Nanobody variants against a HigA family antidote protein

Target, an addiction module antidote protein of the HigA family: MTVIANDEKRKMRPTHPGEMLREDYLPDYGLTAARLASELQVSRQTVNELLRERRAVSPSMALRLSRLFGNSPEFWLNAQRALDLYETESLEKNTLDAIRPIQAA

Starting nanobody (VHH): DVQLVESGGGLVQPGGSLRLSCAASGFTSSLNVMGWFRQAPGKEREFIGGIKLDRGYTYYAVSVKGRFTISRDNSKNTLYLQMNSLRPEDTAVYYCAAGRKRRMDGPENYNYWGQGTLVTVSS

This is the structural model for those sequences.
């Protein structure tokens, strides 16, 4: 999920899926990190890294989250992709700006 | 105890623009999210985008990213949906919704619904 508001065309960092889990899903369902790890059948370290935004959502994790919460795997993967593009563009801006559109001969 | 009233629907040509409004009234202090959904004939209600009422952050479905913008009147409980570059597949009844949960993406997470406003995109 990508965030775009009226008059906020300045780039805003898209919400990390870990932030969604920490700020929205855990409170809505009364989940602890430990219980989330148990429900997802992954280690507590994996969940802790995700909630601390130090781990990306993989396809495996997207499938687990979608089974647990009832949304699509694409919901999670699209949120991760938006974030990855934002962060990569920020990190590589000068290199990317040097790439010129190619024209057909 | 929360009432939502949409307005601004109508007929528009492909490529055109339309702005929808949603006025919220009643006991709105318990709400965490407001959002827009749409439903085309024979299809399930589709999440379009929403806003977190505490921080004002907006979220959009991939299908409308870059074309639709959600905003809010800071002095009132009015939510707007600006729709640009409209296509025939955007034809649907558009619903405003509000919820006490923080999660936004499914209609089951919303407690209050407007009556809907019809948007028709046709040449």

The site was largely helical, combining the target's acidic E19, D24 and D28 with its aromatic Y25, Y29, F69 and F75. From the binder's CDR2 loop, K52 and R55 formed salt bridges with target D24 and E19, while Y57 lay against target M12, and Y59 met target T15 and M20. From CDR3, K101, R102, R103 and D105 covered the target's D24 to Y29 stretch and its F69, N71 and F75. Framework residues V62 and T69 rested on target N78 and N6.

Numbering runs sequentially along each chain, without an antibody scheme. All structures and binding effects were computed, not measured.

1. Scoring of T58->W placed it below the starting design in predicted binding. The threonine, in CDR2, had only grazed target V3, and with tryptophan the binder could not be placed reliably. The large ring may have been hard to accommodate, and the swap was dropped.

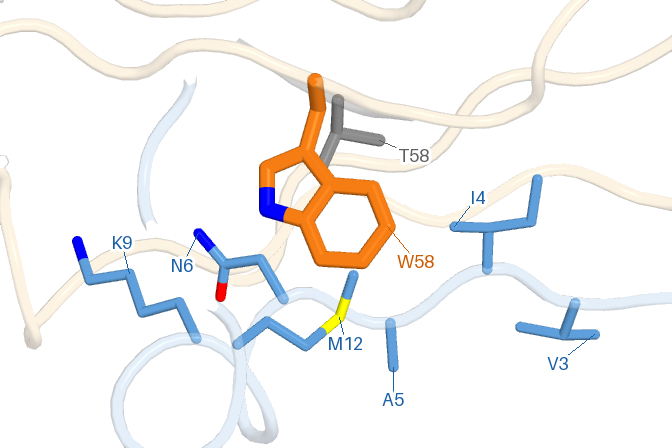
T58->W near target V3, I4 and M12, with the old side chain gray, the new one orange and target residues blue. Dashes in these pictures mark polar contacts in a single prediction; the text goes by what most predictions agree on, which may be fewer bonds.

2. Here K101->R + R102->N lowered predicted binding sharply. Binder K101 had leaned on target D28, while R102 lay against target D24 and P27 and made a backbone hydrogen bond to D28. No trustworthy pose emerged. Losing a long, positive side chain beside these acids was a plausible cause, but neither swap was tested alone.

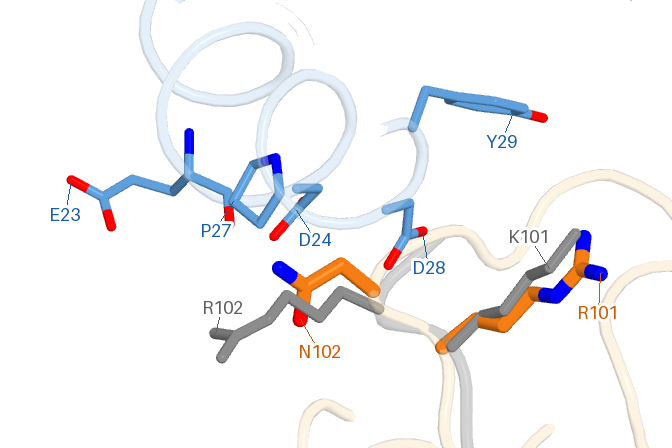
K101->R + R102->N laid onto the earlier design's pose, beside target D24, P27 and D28.

3. Predicted binding under K101->L + E108->G was roughly preserved. Leucine rested on target D28 as lysine had, suggesting that this contact did not require a charge, and CDR3 position 108 had no lasting contact either way. As the pose shifted, binder R103 traded its hold on target F69 and its hydrogen bond to Y29 for packing and a salt bridge with D28. The starting design remained the best so far.

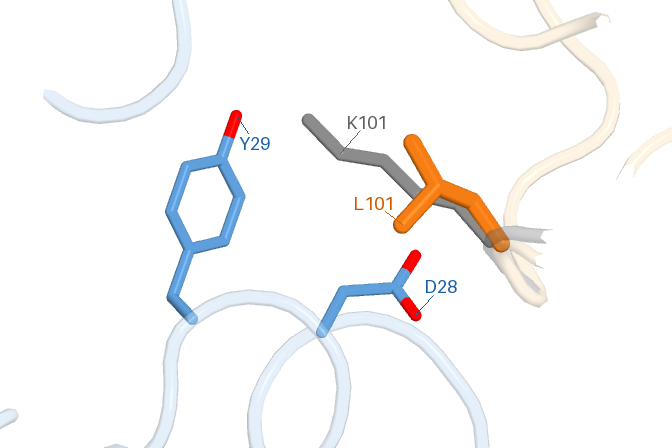
K101->L beside target D28 and Y29.

4. The sequence containing M104->I was predicted to bind far more loosely. This CDR3 methionine had no stable contact with the target, and the variant gave no dependable pose, so the contacts did not explain the loss. Isoleucine branches next to the backbone and may have disturbed the loop's shape.

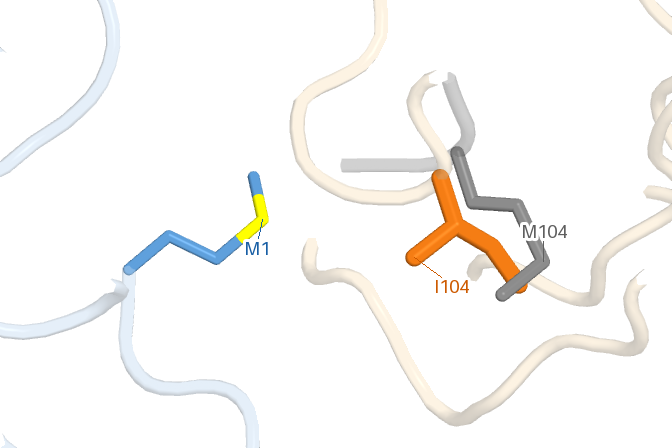
M104->I with target M1.

5. As for R55->K + N109->S, this variant was predicted to bind far more tightly, and it became the best design so far. The salt bridge from binder position 55 to target E19 faded to a glancing touch, and CDR3 position 109 went from brushing target Y29 to brushing D28. The pose shifted, taking binder V62 off target N78. Nothing in these contacts accounted for the gain, and both swaps were carried forward with their shares unknown.

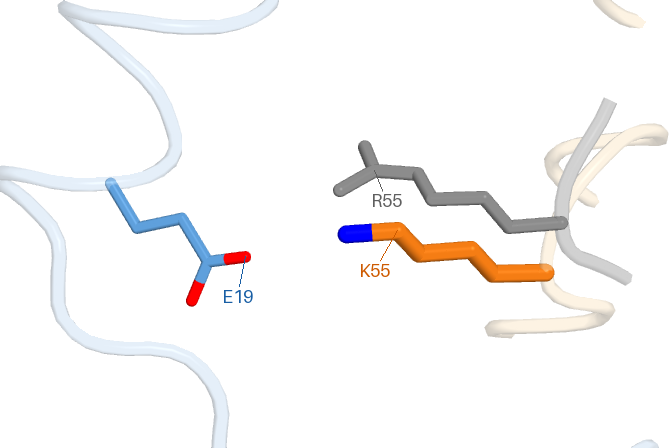
R55->K beside target E19.

6. With D54->E + K101->G, predicted binding went down relative to the round 5 design. CDR2 position 54 made no regular contact before or after. Glycine gave up most of the lysine's contact with target D28, although binder S109 gained a hydrogen bond to that acid as the pose moved. Lost packing or a floppier loop could have contributed, as could the swap at 54.

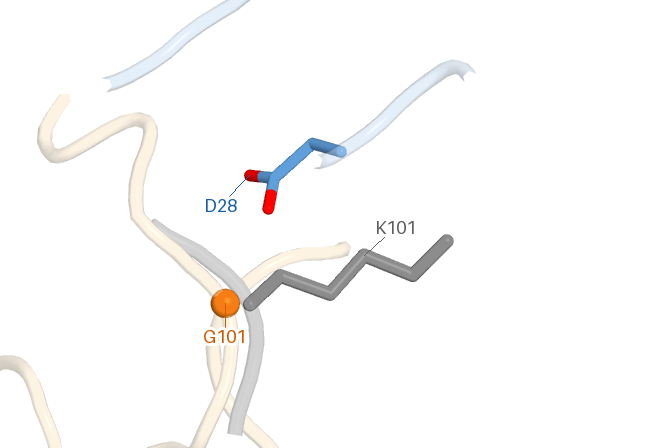
K101->G beside target D28.

7. Scoring of K52->H + D105->M put its predicted binding far below the best design so far. Binder K52 had paired with target D24, and D105 had hydrogen-bonded to target Y25 and N71 while touching F75. The variant had no convincing pose. Histidine is shorter than lysine and mostly neutral, and methionine is a poor hydrogen-bond partner, so either could have been costly.

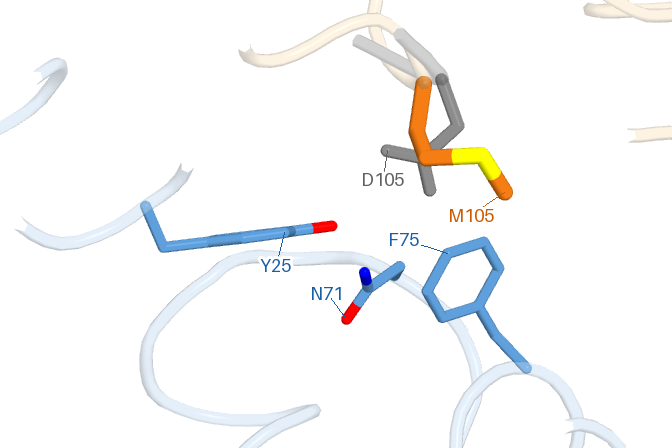
D105->M laid onto the earlier design's pose, with target Y25, N71 and F75.

8. Here R103->M greatly lowered predicted binding. The arginine had lain against target Y25 and F69, with hydrogen bonds to Y29 and the F69 backbone and a backbone hydrogen bond to D28. With methionine the binder's placement became uncertain. A long, greasy side chain was apparently not enough without arginine's charged, hydrogen-bonding tip.

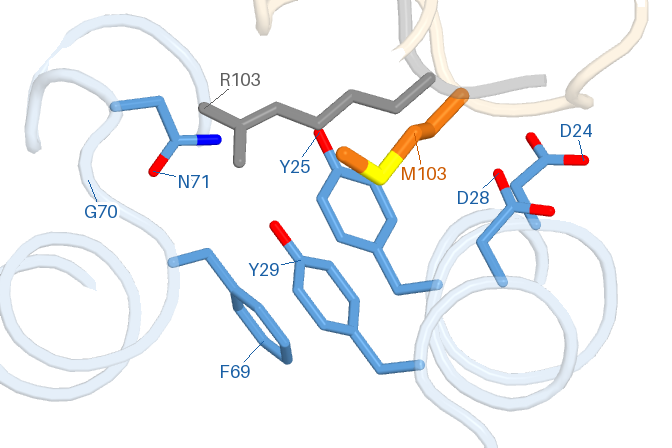
R103->M among target Y25, D28, Y29 and F69.

9. Modelled binding under K55->W was severely impaired. The lysine had only skimmed target E19, whereas tryptophan settled against target P14 and A82 with the binder in a different pose. The ring found nonpolar partners, but seemingly at the price of a better overall arrangement.

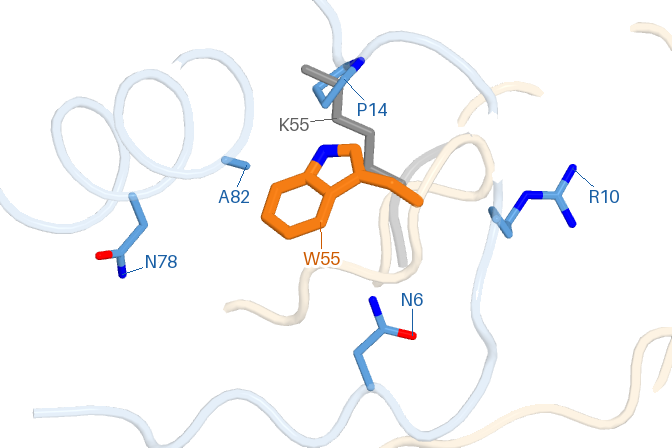
K55->W with the old binder laid onto the new pose, near target P14, N78 and A82.

10. The sequence containing M104->F was predicted to bind more tightly and became the best design so far. Where methionine had found no steady partner, phenylalanine nestled against target M20 and F75. The pose adjusted, giving binder K55 a salt bridge to target E19 and binder R103 a backbone-to-backbone hydrogen bond with target D24. A flat aromatic ring probably fitted this hydrophobic patch in a way that methionine and isoleucine could not. F104 was carried forward.

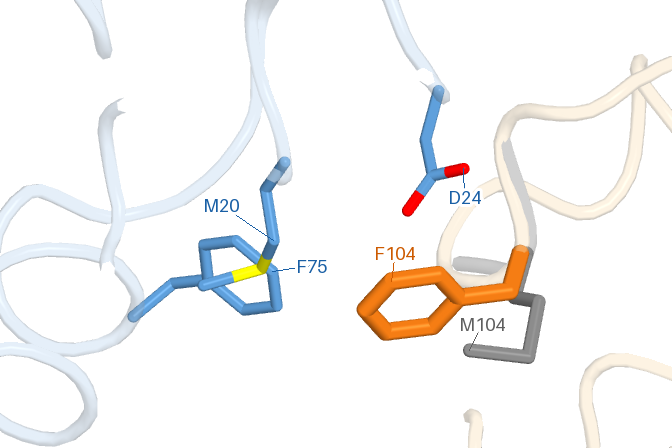
M104->F with target M20, D24 and F75.

11. As for Y57->R + R103->H, the pair was predicted to bind far more loosely than the round 10 design. Binder position 57 exchanged packing against target M12 for hydrogen bonds to T15 and the R13 backbone. Binder H103 stayed against target Y25 and Y29 and engaged D28, but lost F69 and the hydrogen bonds to Y29 and D24. In the shifted pose, binder R102 leaned on target D28 and the K55 salt bridge broke. Histidine may have lacked the reach, though the swap at 57 could also have been responsible.

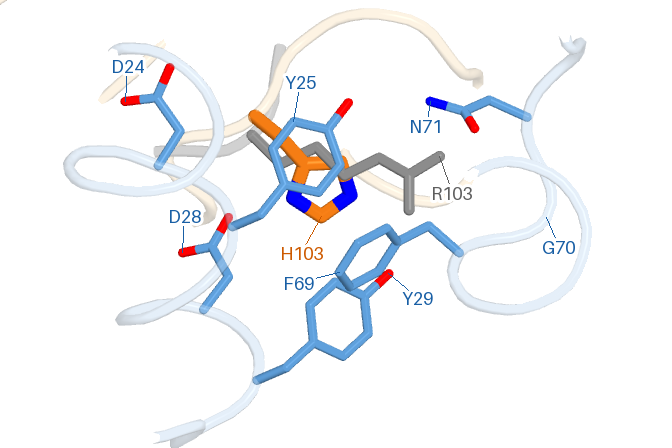
R103->H among target Y25, D28, Y29 and F69.

12. With Y57->V, predicted binding fell steeply. Valine lost the tyrosine's contact with target M12 and found no replacement. As the pose moved, binder K55 lost its salt bridge to target E19, and binder R103 lost its backbone bond to target D24 and its packing against F69. The tyrosine thus seemed to help seat both loops.

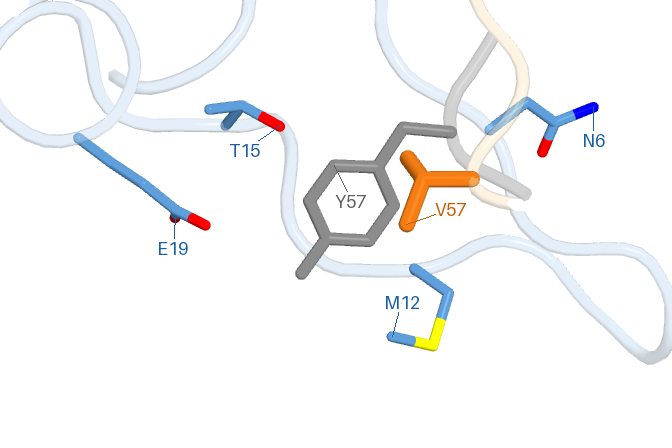
Y57->V near target M12, T15 and E19.

13. Scoring of R102->K + R103->Q left its predicted binding far below the best design so far. Binder R102 had by now added a salt bridge to target D24 and a hydrogen bond to the E23 backbone, while R103 stretched across the target's aromatic residues. No reliable pose was found. Lysine keeps the charge and glutamine some hydrogen bonding, but neither has arginine's broad guanidinium group, which may have mattered at either position.

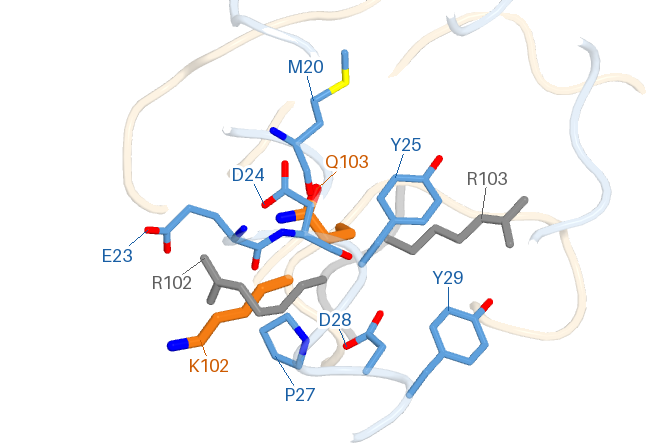
R102->K + R103->Q laid onto the earlier design's pose, with target E23, D24, Y25, D28 and Y29.

14. Here K101->Y lowered predicted binding by a wide margin. Tyrosine still lay against target D28, but the binder shifted and lost the same K55 and R103 contacts as in round 12. Since leucine had been tolerated in an earlier pair, the bulky ring was a likelier cause than the missing charge.

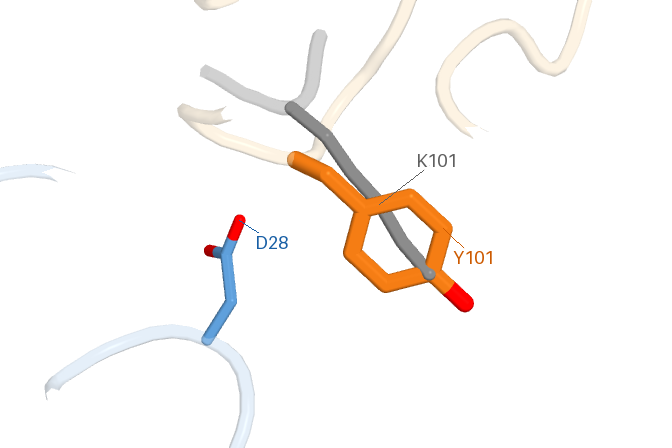
K101->Y beside target D28.

15. Computed binding under D105->L was impaired. Leucine kept neither the aspartate's hydrogen bonds to target Y25 and N71 nor its contact with F75, and the binder adopted another pose. The two side chains have similar shapes, which pointed to the carboxylate as the useful feature.

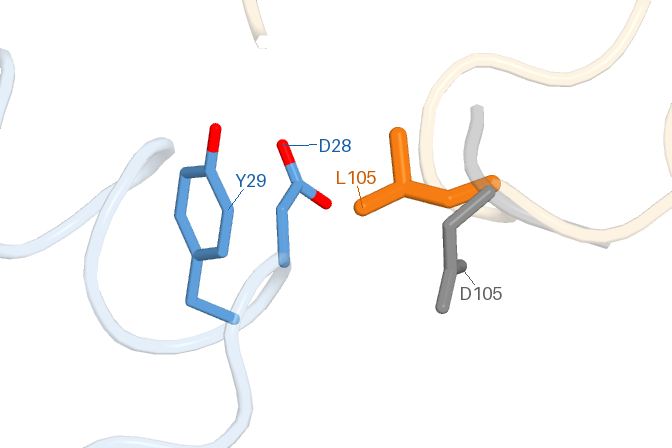
D105->L with the old binder laid onto the new pose, near target D28 and Y29.

16. The sequence containing T58->I + F104->N was predicted to bind much more loosely. Binder position 58 went from light contact with target T2, V3 and I4 to a main-chain hydrogen bond with D7. Asparagine at 104 let go of target M20 and F75, and the shifted pose pulled binder Y59 off target T15 and M20. A small polar residue would be expected to suit that hydrophobic patch poorly, but the swaps were not separated.

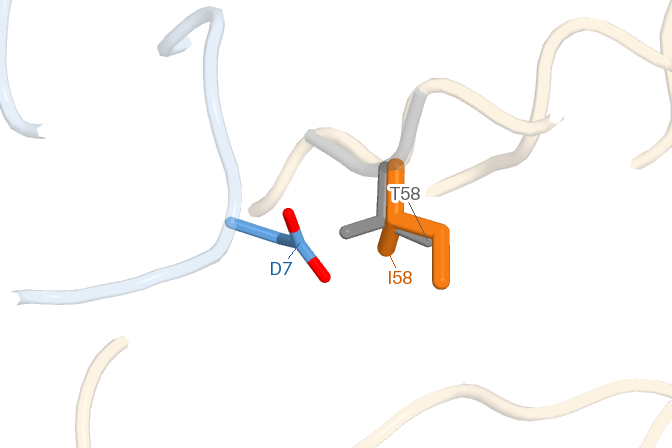
T58->I with the old binder laid onto the new pose, beside target D7.

The best design overall came from round 10 and carried R55->K + M104->F + N109->S. Its predicted binding was far better than that of the start, with moderate confidence in the modelled interface.

Final sequence: DVQLVESGGGLVQPGGSLRLSCAASGFTSSLNVMGWFRQAPGKEREFIGGIKLDKGYTYYAVSVKGRFTISRDNSKNTLYLQMNSLRPEDTAVYYCAAGRKRRFDGPESYNYWGQGTLVTVSS

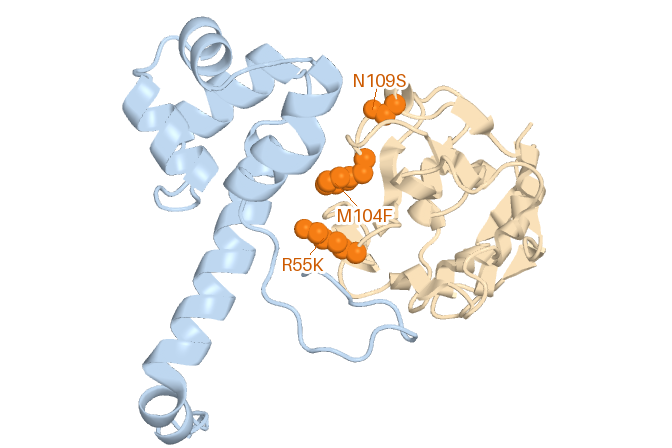
The whole final complex, with the target pale blue, the binder pale orange and side chains that differ from the start as orange spheres.

Against this target, the predictions favored a CDR3 that matches both the acids and the aromatics: arginine at 102 beside target D24, arginine at 103 across target Y25, Y29 and F69, phenylalanine at 104 on target M20 and F75, and aspartate at 105 for target Y25 and N71. In CDR2 they favored lysines at 52 and 55 facing target D24 and E19, and tyrosines at 57 and 59 against target M12, T15 and M20. Support for binder K52, R102 and the K55 and S109 combination came from paired swaps, and Y59 was never varied. The predictions argued against large rings at binder positions 55, 58 and 101, valine at 57, isoleucine at 104, and nonpolar replacements for the hydrogen-bonding side chains at 103 and 105.